Substitutions in a minibinder against an ArsR/SmtB family metalloregulator

The target is a bacterial transcription factor of the ArsR/SmtB family of metalloregulators, and the binder is a helical miniprotein of 91 residues.

Target sequence: MIDQELLQQTVRCLKALSHPTRLGILCLLRDGEKTVCELQERLGCTQSNISQHLSIMRDRNVLTTRKESNQVFYDVKNPELFRVLDVIREVYCDFQAA

Starting design: DAVEEFFSNMEALKDDPERLLRYLADMSQANAGERPLLSKLYALAHQLVSVAYKLFTGEISPAEAERGNLDYQATADKLDAEVEADRKANQ

Predicted structure:
Amino acid sequence: MIDQELLQQTVRCLKALSHPTRLGILCLLRDGEKTVCELQERLGCTQSNISQHLSIMRDRNVLTTRKESNQVFYDVKNPELFRVLDVIREVYCDFQAA
Amino acid sequence: DAVEEFFSNMEALKDDPERLLRYLADMSQANAGERPLLSKLYALAHQLVSVAYKLFTGEISPAEAERGNLDYQATADKLDAEVEADRKANQ
Repeated sequence: MIDQELLQQTVRCLKALSHPTRLGILCLLRDGEKTVCELQERLGCTQSNISQHLSIMRDRNVLTTRKESNQVFYDVKNPELFRVLDVIREVYCDFQAA
Repeated sequence: DAVEEFFSNMEALKDDPERLLRYLADMSQANAGERPLLSKLYALAHQLVSVAYKLFTGEISPAEAERGNLDYQATADKLDAEVEADRKANQ
């Protein structure tokens, strides 16, 4: 039995992993939701650039948002996808920089 | 669920990329007949891990990795469209 919604979410998550900025966004969100400013500061890219990636990932249902006061917080819509991300991080992102 | 099995086995093999790559290729082949979309998920994951691992080990250059990532993105776009079409047709 295949959950078609989960399959599509998994494919879209894997699709995002091919772009370094989107991979970085996912890696940072593993610790919890973050604002655009927090992600921008940690990734060292322009707010316009990261906002484009965030918008694409939200429209593809990889990310979700909530509003609090004047801020928008981004988070991973389905945290089960960190199970795949963690594997890729060990191979691709040099996760164990200690 | 078959997607859950995909997640669990990725996690189990995360420390052994060469075994992981063999597993992904084997599962892609094993599912090709009856579960073609699942087969393609395994193939997509294999493609991603392969580019990452070969770059890390020095088997390919950064330029070769970039070409591999472009091929990966094209494959992922096609699979996304195929899964979307299958959802609309079946469930």

All structures and outcomes described here are computed, and none has been confirmed by experiment.

The starting design meets the target mainly through helices 1, 3 and 4. Helix 1 lies across target L6, L7 and T10 and the stretch from E80 to V87, while the binder's first residues hydrogen-bond to the target's N-terminal backbone. Helix 3 sets nonpolar side chains against target L7, T10, L14, L17, I88 and Y92. Helix 4 follows the target from Q4 to S18, mixing packing with hydrogen bonds and salt bridges. Each candidate is made from, and compared with, the best design so far, called the parent.

Candidate 1. Consider E84K, which is predicted to hurt binding. In the parent, E84 on helix 4 hydrogen-bonds to target Q8. Lysine reverses the charge and cannot accept a hydrogen bond, which may be unfavorable near target R12. The variant cannot be placed reliably on the target, however, so its contacts are unknown. The parent is kept.

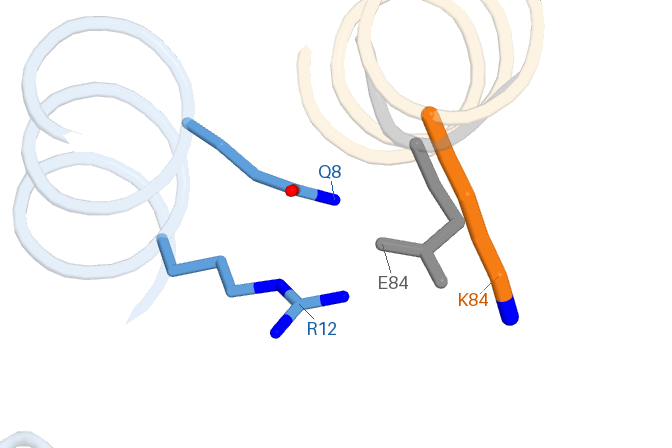
Binder substitution E84K, with the old side chain in gray, the new one in orange, and target Q8 and R12 in blue. Only one of the repeated predictions is pictured each time, with dashes for its possible hydrogen bonds; a bond that most other predictions lack is treated as absent in the text.

Candidate 2. With V3E, the modelled complex appears less stable than the parent's. Binder V3, on helix 1, rests against target L6 and L7. No dependable arrangement emerges for the variant, but a likely difficulty is that a carboxylate would give up water beside leucines that offer no polar partner in return. Valine stays.

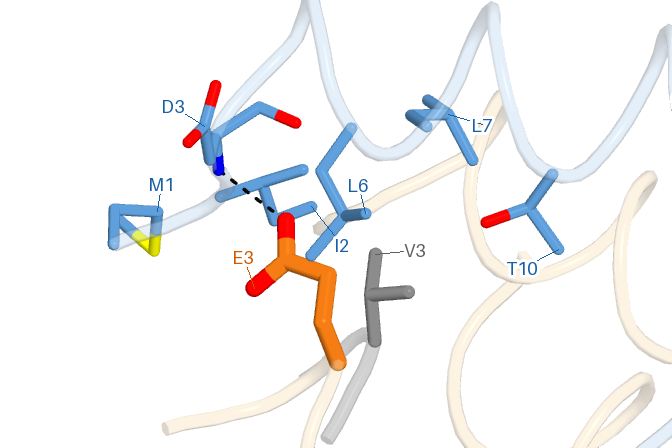
Binder substitution V3E with target M1, I2, D3, L6, L7 and T10.

Candidate 3. The E11N variant is expected to bind the target less well. Binder E11 lies along target R83 and forms a salt bridge with it. Asparagine is shorter and neutral, so the loss of that charge pair is a plausible cause, although the variant's position is too uncertain to show it. The substitution is dropped.

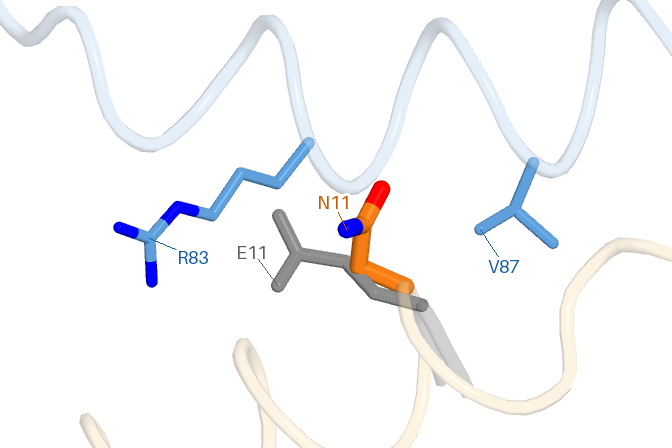
Binder substitution E11N with target R83 and V87.

Candidate 4. With E4R on the binder, predicted affinity rises far above the parent's. E4 forms a salt bridge with target R83 but also sits near the like charge of target E80. Arginine pairs with E80 instead and packs against both it and target L6. Turning a repulsion into an attraction, with added packing, probably outweighs the lost bridge. Elsewhere, binder M10 gains contact with target V84 and binder Q73 with target S18, while binder F6 leaves target T10 and binder D80 loses its hydrogen bond to target Q8. This candidate becomes the parent.

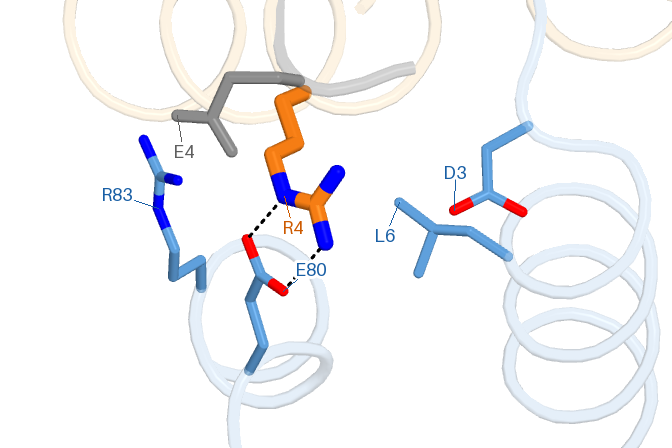
Binder substitution E4R with target D3, L6, E80 and R83.

Candidate 5. The binding prediction for F7A is a loss. Binder F7 reaches from helix 1 into a site lined by target L6, T10, E80, L81, R83 and V84, joining parts of the target that are distant in sequence. Alanine touches only R83. It presumably leaves the site largely empty, and new packing by binder F6 and L38 does not appear to compensate. Phenylalanine is retained.

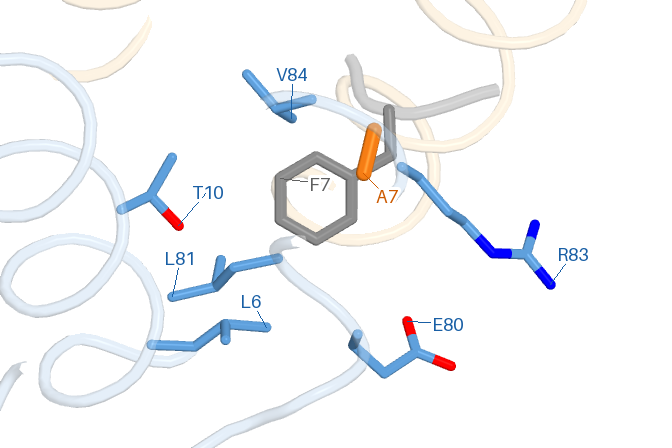
Binder substitution F7A with target L6, T10, E80, L81, R83 and V84.

Candidate 6. Consider F56R, which is predicted to help binding. F56, on helix 3, has no consistent contact with the target, whereas arginine forms a salt bridge with target D94. A long, positive side chain seems to extend the interface to an acidic loop residue that the ring could not use. The bridge between binder D80 and target R60 also reappears. F56R is carried forward, making the parent E4R/F56R.

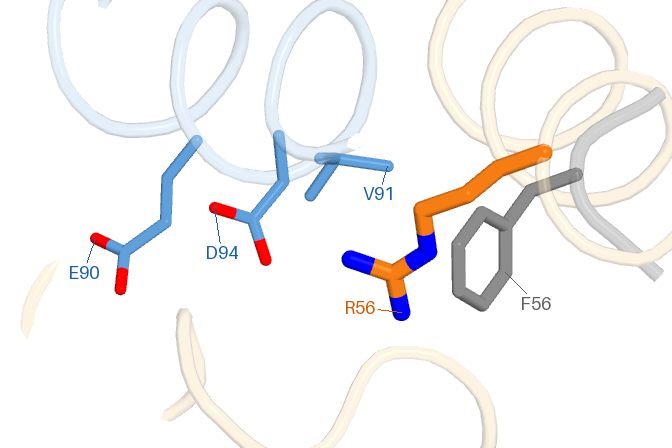
Binder substitution F56R with target E90, V91 and D94.

Candidate 7. With D1R, the computed complex appears far less stable than the parent's. Binder D1 sits near the like charge of target D3, but it also hydrogen-bonds to that residue's backbone. Arginine forms no bridge to D3 and only grazes target M1. The backbone hydrogen bond from binder A2 to M1 disappears, as does the packing of binder R4 on target L6 and E80. Aspartate may therefore help hold the two N-termini in register, a role worth more than relief of the repulsion. The parent stands.

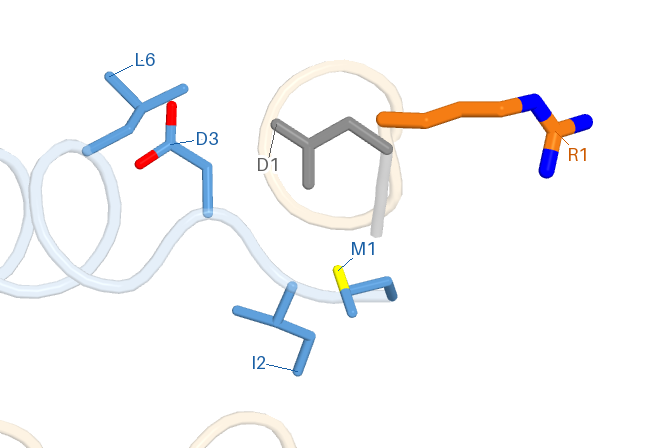
Binder substitution D1R with target M1, I2, D3 and L6.

Candidate 8. The D86T variant is expected to bind about as well as the parent. D86, on helix 4, hydrogen-bonds to target Q4, which threonine scarcely reaches. That bond seems to contribute little, perhaps because water serves both partners equally well at the edge of the interface. The substitution is not adopted.

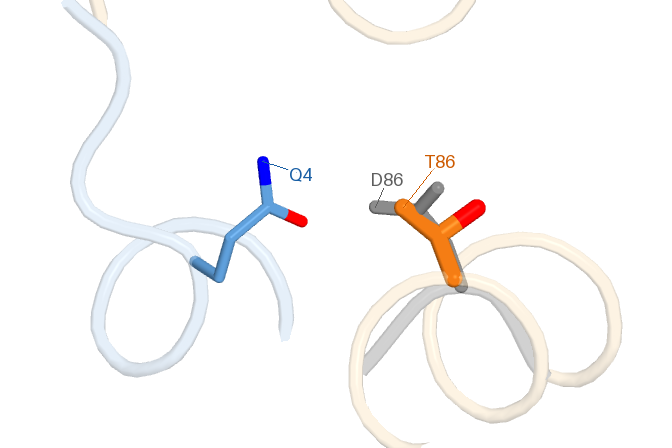
Binder substitution D86T with target Q4.

Candidate 9. With V3Y on the binder, predicted affinity falls below the parent's. Tyrosine keeps valine's contacts with target L6 and L7 and adds target I2, and binder R56 and D80 gain hydrogen bonds. However, binder D1 and A2 lose their bonds to the target's N-terminal backbone, and binder R4 comes away from L6. The larger ring may pry the chain ends apart. Together with V3E, this suggests that the position suits a compact, nonpolar residue, and V3 is kept.

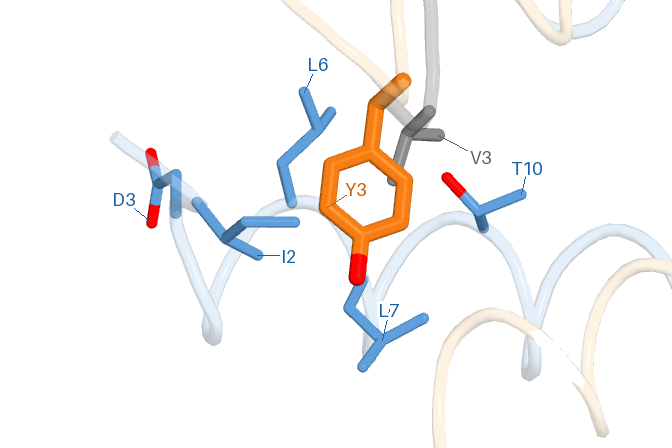
Binder substitution V3Y with target I2, D3, L6, L7 and T10.

Candidate 10. The binding prediction for F7R is a large loss. Arginine still touches target L6, L81 and V84 and makes a salt bridge with target E80, but it gives up the ring's packing on T10, E80 and R83. Binder R4 also stops packing on E80, and binder A2 loses its bond to target M1. The new charge pair probably cannot repay the cost of putting a guanidinium group in a largely nonpolar site. The parent is unchanged.

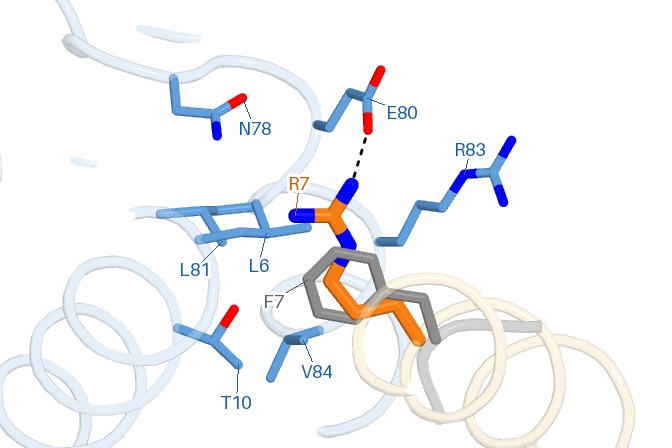
Binder substitution F7R with target L6, T10, N78, E80, L81, R83 and V84.

Candidate 11. Consider R87I, which leaves predicted binding about the same. R87, on helix 4, lies against target Q4, E5 and Q8 and hydrogen-bonds to Q8. Isoleucine keeps only the packing on Q4 and Q8, and the links from binder E84 to Q8 and from binder D80 to target R60 also lapse. As with D86T, this end of the helix seems tolerant. The result also hints that E84K suffers from more than a missing hydrogen bond. R87 stays.

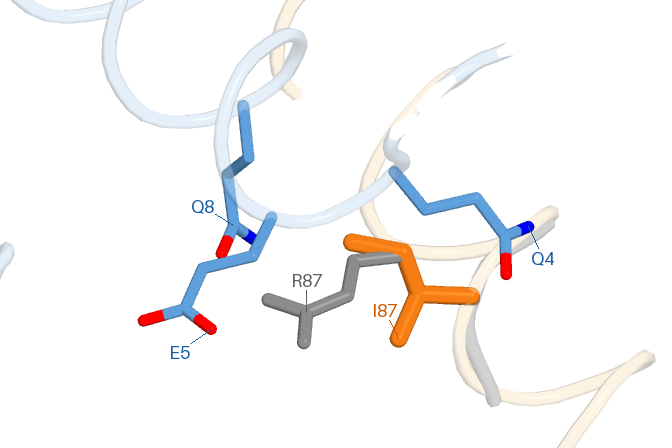
Binder substitution R87I with target Q4, E5 and Q8.

Candidate 12. With D80Y, the modelled complex appears much less stable than the parent's. D80, on helix 4, forms salt bridges with target R12, K15 and R60. Tyrosine packs against target V11, R12 and K15 and hydrogen-bonds to R12, but it has no charge to offer this basic cluster, which is the likely reason for the drop. Binder R4 and R87 lose packing as well. Aspartate is retained.

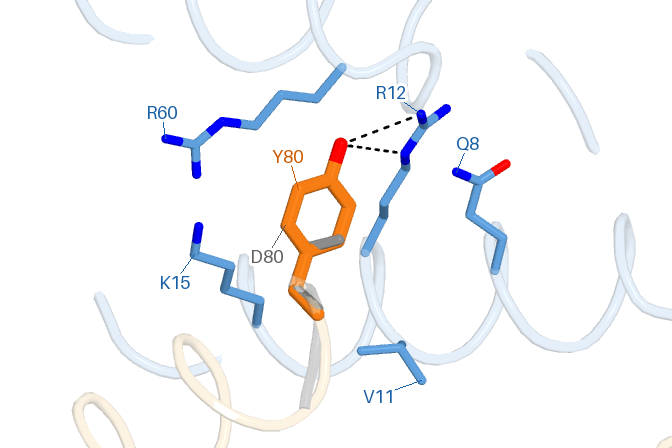
Binder substitution D80Y with target Q8, V11, R12, K15 and R60.

Candidate 13. The F6Y variant is expected to bind more weakly. In the current parent, F6 on helix 1 touches target V84. Tyrosine does the same, and binder L38 gains contact with target I2, so the contacts do not explain the result. One possibility is that the added hydroxyl is partly buried without a partner. The substitution is set aside.

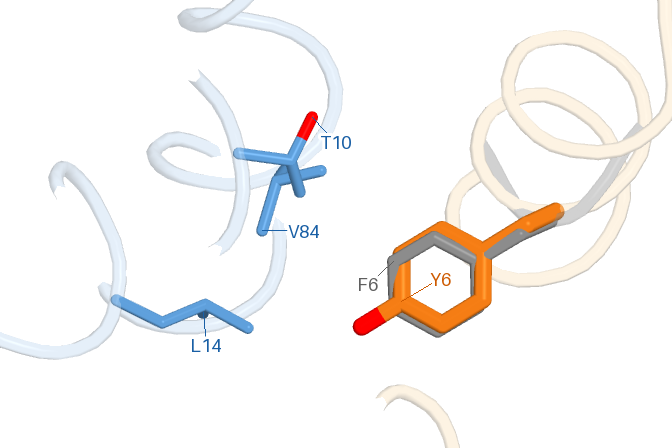
Binder substitution F6Y with target T10, L14 and V84.

Candidate 14. With F7V on the binder, computed affinity decreases relative to the parent. Valine reaches target R83 and V84 but not L6, T10, E80 or L81. Neighboring contacts, from binder A2 to target M1 and in the packing of binder R4 on E80, are also lost. Nonpolar character alone seems insufficient when the side chain is too short to span the site. F7 remains.

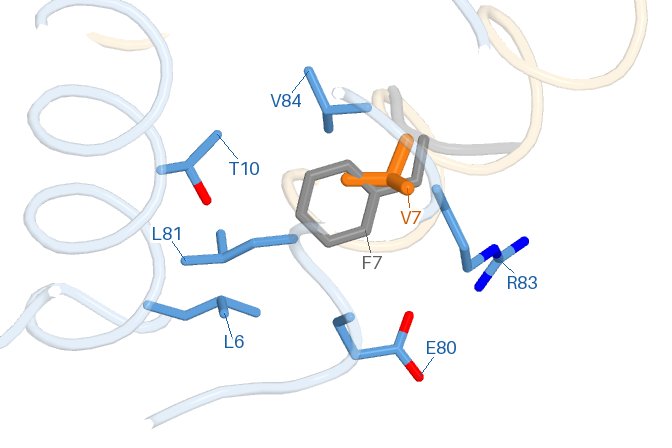
Binder substitution F7V with target L6, T10, E80, L81, R83 and V84.

Candidate 15. The binding prediction for F7I is a loss. Although larger than valine, isoleucine likewise touches only target R83 and V84, and binder R4 again loses its packing on target E80. Read alongside alanine, valine and arginine, it suggests that this site favors both the reach and the uncharged, flat surface of a phenyl ring. The parent is kept.

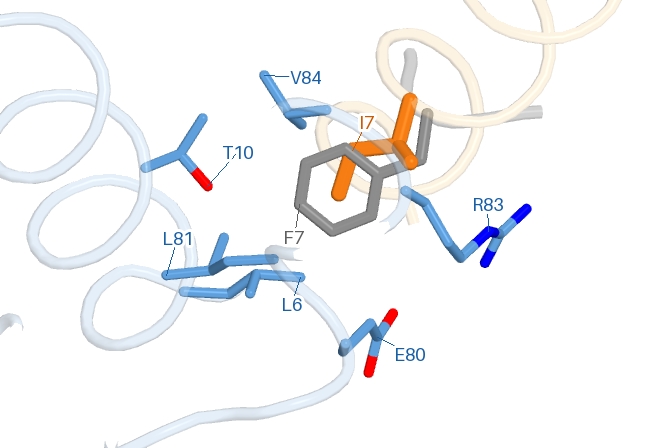
Binder substitution F7I with target L6, T10, E80, L81, R83 and V84.

Candidate 16. Consider Y72V, which is predicted to help binding greatly. Y72, on helix 4, lies against target L14 and S18 and hydrogen-bonds to the L14 backbone. Valine keeps only the contact with S18, but on helix 3, binder L44 now reaches target V11 and binder L48 reaches L14 and S18. Removing the bulky ring may let these leucines settle against the target helix. That apparently outweighs the lost hydrogen bond, along with the loss of binder D80's bridge to target K15 and binder R87's packing on target Q8. Y72V is carried forward.

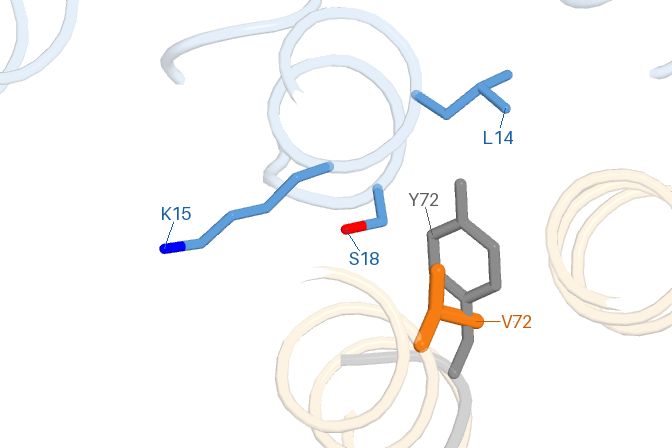
Binder substitution Y72V with target L14, K15 and S18.

The best design of the series is E4R/F56R/Y72V. It is predicted to bind far better than the starting design, and its interface is modelled with confidence.

Final design: DAVREFFSNMEALKDDPERLLRYLADMSQANAGERPLLSKLYALAHQLVSVAYKLRTGEISPAEAERGNLDVQATADKLDAEVEADRKANQ

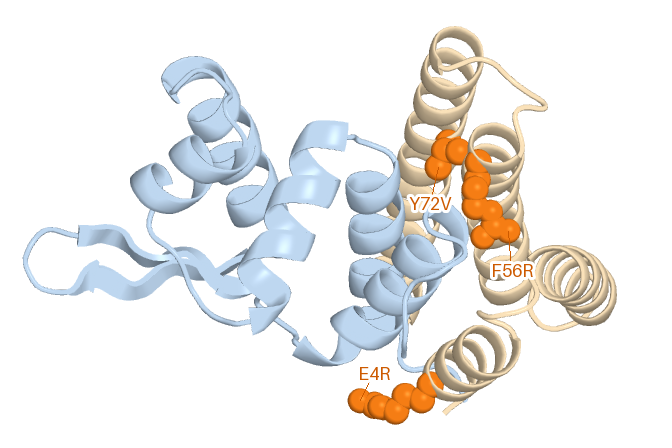
The whole final complex, with the target in pale blue, the binder in pale orange, and the side chains changed by E4R/F56R/Y72V as orange spheres.

Against this target, the predictions favor a closely fitted nonpolar core. On binder helix 1, that means a compact valine at position 3 against target L6 and L7, phenylalanine rather than tyrosine at 6, and phenylalanine at 7 to span from target L6 and T10 to L81 and V84. Binder L41, L44 and L48 cover the target helix from L7 to S18, and a small side chain such as valine at binder position 72 appears to let L44 and L48 pack more fully.

Around that core, the predictions favor charges matched to their local partners: arginine at binder positions 4 and 56 for target E80 and D94, glutamate at 11 for target R83, aspartate at 80 for the basic cluster around target R12 and R60, and glutamate at 84 beside target Q8. Binder positions 86 and 87 tolerate the substitutions tried. The changes to avoid are those that put charge into the core, shrink binder F7, remove the acids at 11, 80 or 84, or disturb the hold of binder D1 on the target's N-terminal backbone, whether by an arginine at position 1 or by added bulk at position 3.